# Side-chain requirements of a minibinder against a Polaribacter phosphopantetheinyl transferase

The target is a 4'-phosphopantetheinyl transferase superfamily protein from Polaribacter.

Target sequence: MIGNDIVDLKLAKKQSNWQRKGFLNKQFSASEIKAIRNSEKPFELVWLFWSMKEAAYKSYLKSNTKRFFAPKKFNCCITSKNEGLVNFLDVEFRINYNITKDYIHSWVAQKGSKNLIQKSFFIADERQQSTITNQSLLANFTDDISINKNEIGIPYLTKLNKKLPISISTAHHGNYGAYAILHL

Starting binder sequence: MEDRDFSISWFINFLFFELQFLREELEELKRSPDAGSPEVQEEIRELEKEIRRREKMLRREEENQ

The predicted pose of the binder on its target:
Amino acid sequence: MIGNDIVDLKLAKKQSNWQRKGFLNKQFSASEIKAIRNSEKPFELVWLFWSMKEAAYKSYLKSNTKRFFAPKKFNCCITSKNEGLVNFLDVEFRINYNITKDYIHSWVAQKGSKNLIQKSFFIADERQQSTITNQSLLANFTDDISINKNEIGIPYLTKLNKKLPISISTAHHGNYGAYAILHL
Amino acid sequence: MEDRDFSISWFINFLFFELQFLREELEELKRSPDAGSPEVQEEIRELEKEIRRREKMLRREEENQ
Repeated sequence: MIGNDIVDLKLAKKQSNWQRKGFLNKQFSASEIKAIRNSEKPFELVWLFWSMKEAAYKSYLKSNTKRFFAPKKFNCCITSKNEGLVNFLDVEFRINYNITKDYIHSWVAQKGSKNLIQKSFFIADERQQSTITNQSLLANFTDDISINKNEIGIPYLTKLNKKLPISISTAHHGNYGAYAILHL
Repeated sequence: MEDRDFSISWFINFLFFELQFLREELEELKRSPDAGSPEVQEEIRELEKEIRRREKMLRREEENQ
């Protein structure tokens, strides 16, 4: 099942202070904190780990009926260029990511799958984040397909009121949007 | 249905808990023995300003859901 997240780095810098007392200890494991403090770009690694946790959570939530908040328990590490892992309980999530000077996009990788589409894009009007992101995702489909959300806010696609066998994830932050589509 | 207080967006939950932490810090400053000093009063004013700024940010993120 798919999950993705995007972080506007300029906005994240304005919305938070990763060096504030308690920030790291409340959100990150000891191994993550060590990696952040040893990084040449600690601010960037903070938000990379954050986006990886959100992507994994969204994937995990598709098999769970309740929202929760446990960023510390979603333990991240980087394994190679543009690849990492998130471990939560007995589940391991493979993550691919893309970092630019302006944003970080993370999504759950599907080994051996060629049915994964992921995209990130600029959104000029922040008030239109959700609308533009949904429209961008839907441009991959015919006009008779709609996005819906279940009772805990997980998006899914319908055609003629029938749920499609397609896993989707949307995300937006500041001036950026992203989606991931996995044909099941 | 009685829903969880948690947003599906972990970033919104993060902003909420950061705000709660700042509010606790503010109350600690107000109770300190030195609360009457000009230095602590300035810290209180700056923290109150930051809290209001963060409340606006959280509201904006919630509206953008």

All structures and binding effects described here are predicted by computation, and none has been measured in the laboratory.

## 1. F14L

Carrying F14L, the binder is predicted to interact with the target more strongly than the starting design does. In the binder's first helix, phenylalanine 14 lies against target S16, F23, W47 and W50. Leucine keeps the aromatic partners and exchanges S16 for Q27, suggesting that a smaller, flexible hydrophobic group fits better. Nearby, binder L15, F17 and E18 gain contacts, while F21, L22 and E25 lose some. This design becomes the current lead.

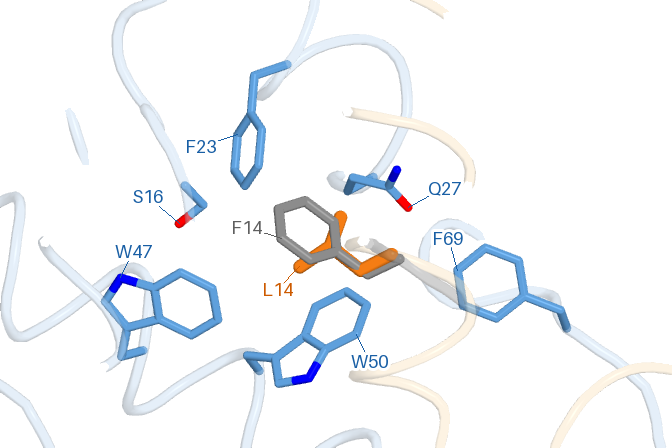
F14L beside target F23, Q27, W47 and W50, with the old side chain gray, the new one orange and target residues blue. Only one of the repeated predictions is pictured each time, with dashes for its possible hydrogen bonds; the text follows the consensus of the predictions, so the two can differ.

## 2. F17W

Benchmarked against the current lead, the F17W variant ranks lower for predicted binding. The first-helix phenylalanine touches both K26 and F69 of the target, whereas tryptophan retains only K26. The lost aromatic contact may outweigh new hydrogen bonds from binder E18 and N64. The lead keeps F17.

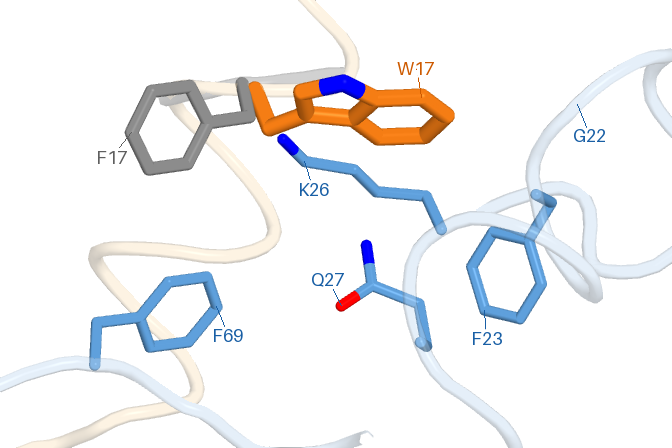
F17W with target F23, K26 and F69.

## 3. R53K

For R53K, the prediction is that binding deteriorates. Arginine, in the binder's second helix, hydrogen-bonds to the backbone of target K14, but lysine finds no lasting partner. Since the charge is conserved, arginine's reach and hydrogen-bonding geometry probably make the difference. The mutation is dropped.

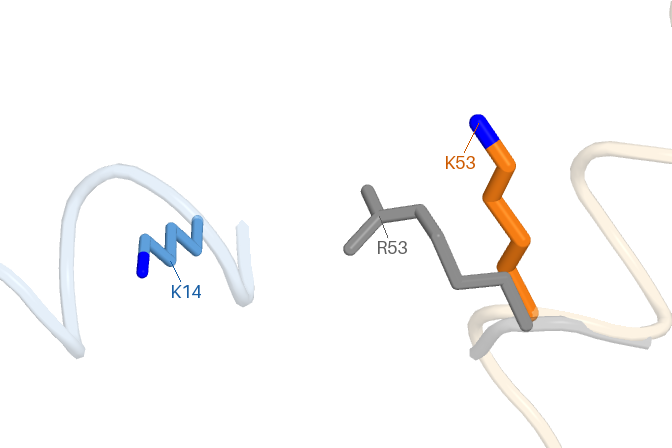
R53K with target K14.

## 4. E61I

With E61I, binding to the target drops, according to the model. The second-helix glutamate hydrogen-bonds to target Q15, which the nonpolar isoleucine only grazes. The binder also shifts, gaining contacts through residues 7 to 9 while its F6 leaves target F68 and F69. The hydrogen bond may therefore help position the binder, and E61 stays.

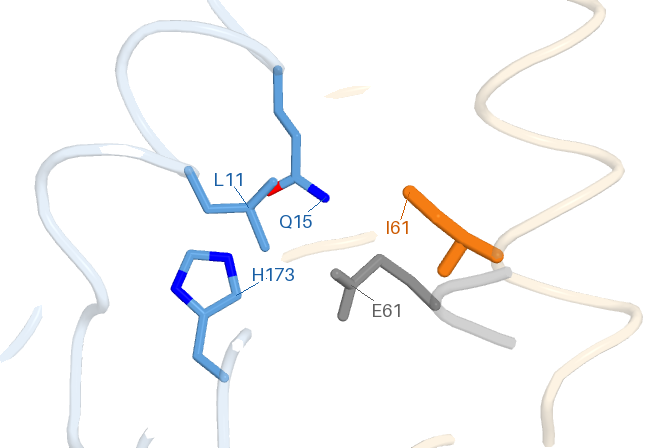
E61I with target L11, Q15 and H173.

## 5. E61W

The E61W variant is predicted to bind the target far worse than the lead. The bond to target Q15 again disappears, and tryptophan makes no stable contact in return. Binder F6 again loses its aromatic partners. Bulk appears to be no substitute for glutamate's polar interaction, and the lead is unchanged.

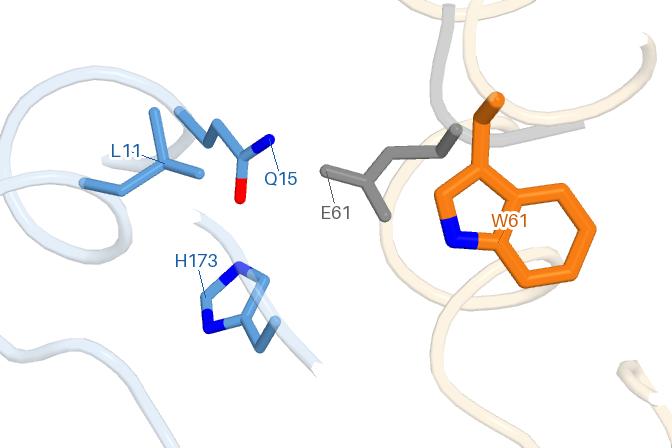
E61W with target L11, Q15 and H173.

## 6. L14V

Computed binding after L14V is worse than that of the current lead. Valine preserves contact with target F23, Q27 and W50 but no longer reaches W47. Together with the first design, this suggests a narrow preference in size and shape: valine is too short, while phenylalanine reaches W47 but fits less well. Leucine is retained.

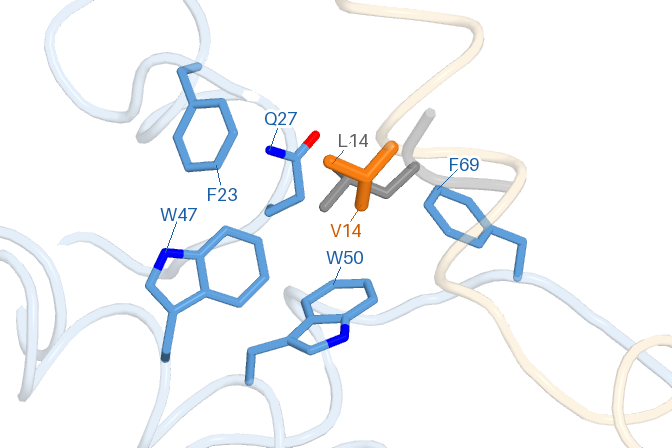
L14V with target F23, Q27, W47 and W50.

## 7. L15M

Carrying L15M, the binder forms an interaction whose predicted strength roughly matches the lead's. Either side chain rests against target Q15 from the first helix. Gains elsewhere at target A12 and S16 may balance the lost contact between binder F17 and target K26. The mutation is not carried forward.

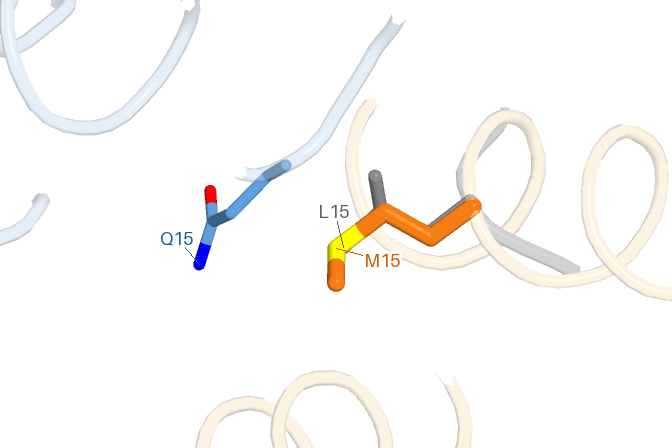
L15M with target Q15.

## 8. R54Y

Compared with the current lead, R54Y ranks lower for modelled binding. This second-helix arginine lies along target Q15 and S16 and hydrogen-bonds to the Q15 backbone. Tyrosine only skims that stretch, and the first helix's contacts rearrange, with binder F11 losing target H173. A rigid ring probably follows this surface less well than arginine, which is kept.

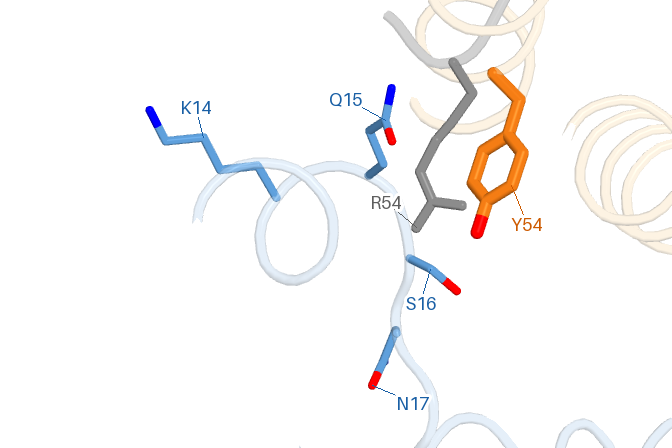
R54Y with target Q15, S16 and N17.

## 9. D5R

For D5R, the computed result is that binding holds steady. Aspartate, in the binder's N-terminal loop, only brushes target R67, and arginine has no persistent contact. Tolerance of a charge reversal suggests that this position contributes little. The lead keeps D5.

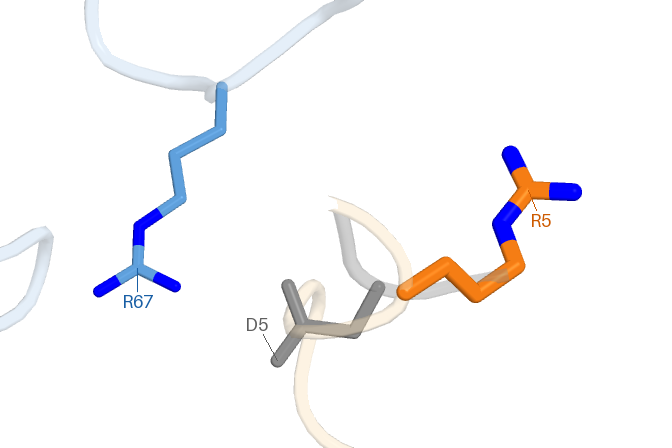
D5R with target R67.

## 10. F6Y

With F6Y, binding stays about level in the model. Both residues hydrogen-bond through their backbone to target R67 and lean against target F68 and F69. The added hydroxyl seems neither to help nor to obstruct this loop position, and it is not adopted.

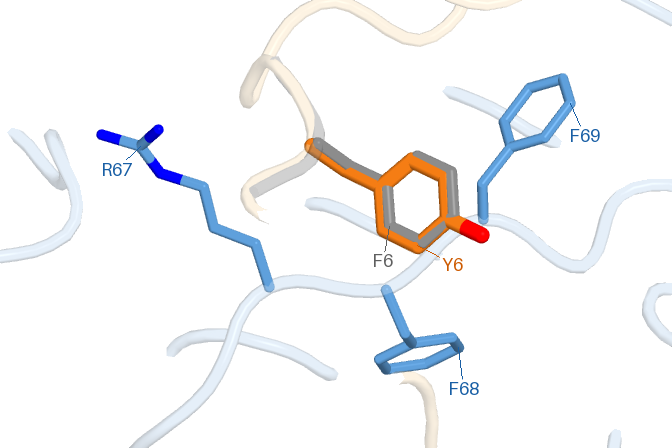
F6Y with target R67, F68 and F69.

## 11. M57Y

The M57Y variant is expected to bind the target better than the lead. Methionine in the second helix contacts target K14 and Q15, and tyrosine extends that coverage to L11. The broader ring plausibly buries more of this target helix, enough to outweigh the loss of binder R54's hydrogen bond to the Q15 backbone. F14L+M57Y becomes the current lead.

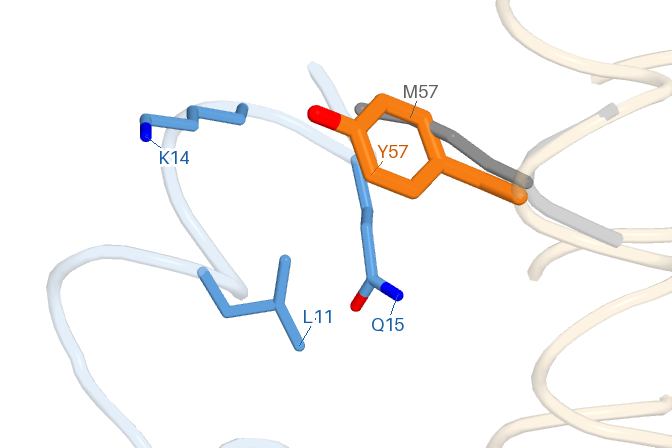
M57Y with target L11, K14 and Q15.

## 12. I8P

Predicted binding after I8P is worse than that of the new lead. From the binder's loop, isoleucine reaches target L61, R67, G153 and I154, whereas proline touches only R67. Lost hydrophobic packing is the likely cost, perhaps compounded by proline's constrained backbone. A new salt bridge from binder R60 to target E126 does not compensate, so I8 remains.

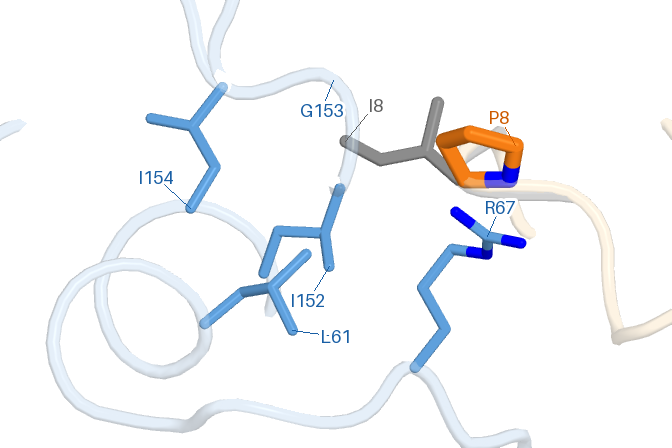
I8P with target L61, R67, G153 and I154.

## 13. W10H

Carrying W10H, the binder forms a far weaker predicted interaction than the lead does. This first-helix tryptophan nestles among target W50, K53, E54, Y57, F68, F69, A70, P71 and F74, and hydrogen-bonds to the F68 backbone. Histidine keeps the main-chain bond to E54 but loses the F68 bond and much of the packing. Its smaller, more polar ring apparently leaves the pocket underfilled, and the mutation is rejected.

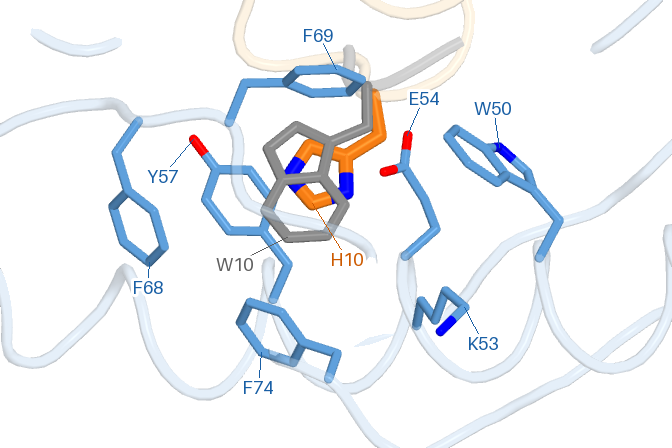
W10H with target W50, E54, Y57, F68 and F69.

## 14. F17W

Benchmarked against the lead that now includes M57Y, F17W ranks about equally for predicted binding. Tryptophan again keeps target K26 and loses F69, but this time it also meets F23. Binder E18 meanwhile trades its salt bridge with target R20 for hydrogen bonds to S16 and N17. The F23 contact may explain why the earlier penalty does not recur. The lead still keeps F17.

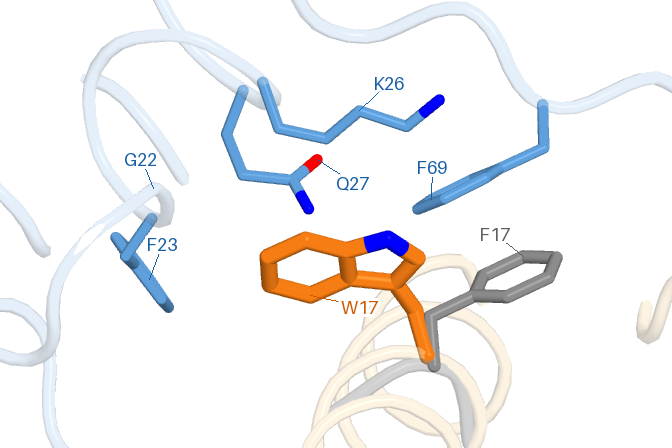
F17W with target G22, F23, K26 and F69.

## 15. E61K

For E61K, the prediction is that binding deteriorates sharply. Lysine hydrogen-bonds to target Q129 in place of Q15, and binder Y57 loses its packing against target L11 and K14. New bonds from binder R54 and Y57 to target Q15 do not repair the damage. Every replacement tried for E61 loses its bond to Q15 and fares worse, which argues that this particular pairing matters. Glutamate stays.

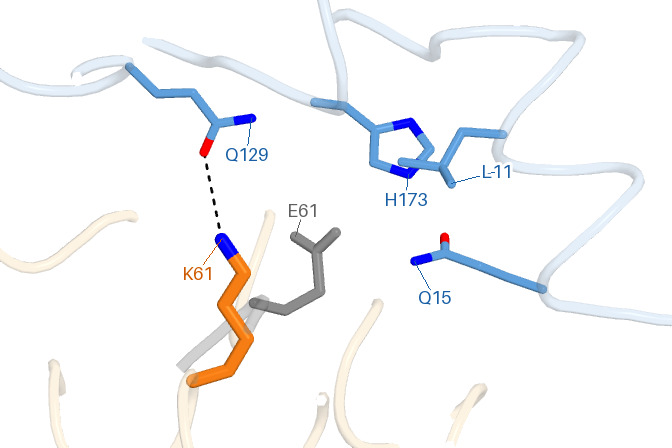
E61K with target L11, Q15 and Q129.

## 16. F6L

With F6L, modelled binding holds steady. Leucine preserves the backbone bond to target R67 and the contacts with F68 and F69, although binder I8 loses target I154. Alongside F6Y, this implies that a sizeable hydrophobic group suffices, aromatic or not. The lead is unchanged.

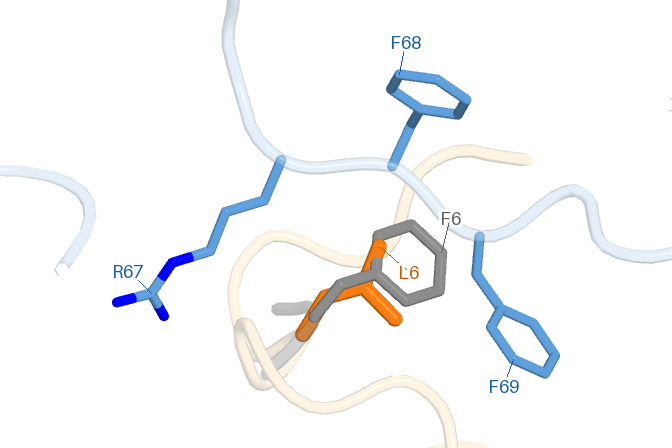
F6L with target R67, F68 and F69.

## 17. F21A

The F21A variant is predicted to bind about as well as the lead. Phenylalanine in the first helix rests against target R20, which alanine scarcely reaches. Removing the ring costs little, so this contact appears dispensable. The mutation brings no gain and is not kept.

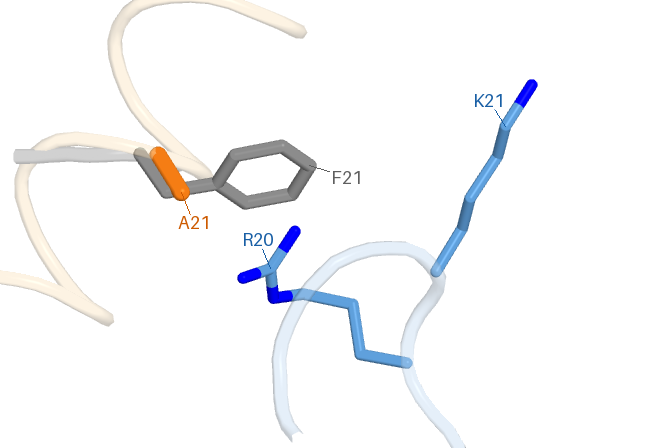
F21A with target R20 and K21.

## 18. W10D

Predicted binding after W10D is far worse than that of the current lead. The variant cannot be placed reliably on the target, so its contacts are unknown. Aspartate would presumably leave tryptophan's largely aromatic pocket empty and bring a negative charge near target E54. W10 is retained.

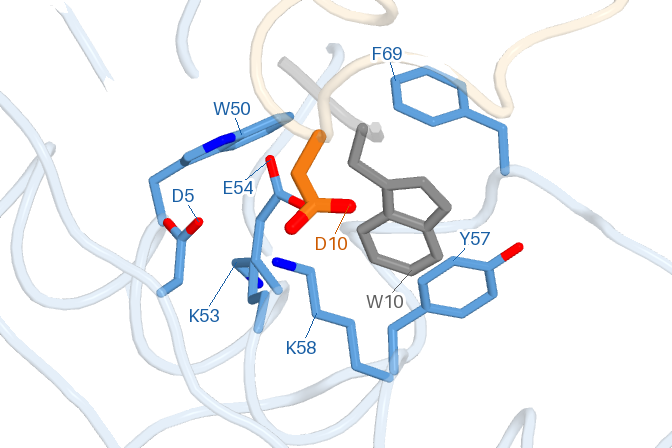
W10D laid onto the earlier design's pose, with target W50, K53, E54, Y57 and F69.

## The final design and what the target favors

The best design is F14L+M57Y. It is predicted to bind far better than the starting design, and its interface is modelled with confidence.

Final binder sequence: MEDRDFSISWFINLLFFELQFLREELEELKRSPDAGSPEVQEEIRELEKEIRRREKYLRREEENQ

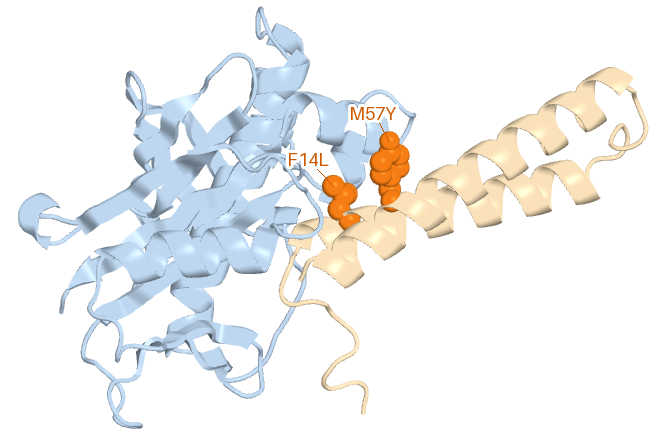
The final complex, with the target pale blue, the binder pale orange and the side chains that differ from the start as orange spheres.

The predictions favor a hydrophobic anchor built around binder W10, which fills an aromatic pocket and hydrogen-bonds to the target backbone. Isoleucine at position 8 supports it from the loop, and leucine at position 14 suits the surface around target F23, W47 and W50 better than phenylalanine or valine. Phenylalanine is the safer choice at binder position 17. Binder F11 and N13 also contact the target, but their importance is untested.

On the second helix, the predictions favor tyrosine at position 57 to cover target L11, K14 and Q15, and glutamate at position 61 to hydrogen-bond to Q15. Arginine outperforms the alternatives tried at binder positions 53 and 54, although neither arginine's bond to the target backbone persists in the final model.

Binder positions 5, 6, 15 and 21 tolerate the mutations tried without predicted benefit. The changes the models disfavor most are a smaller, polar or charged residue at position 10 and replacement of E61, especially by tryptophan or lysine. Proline at position 8 and valine at position 14 also carry a predicted cost.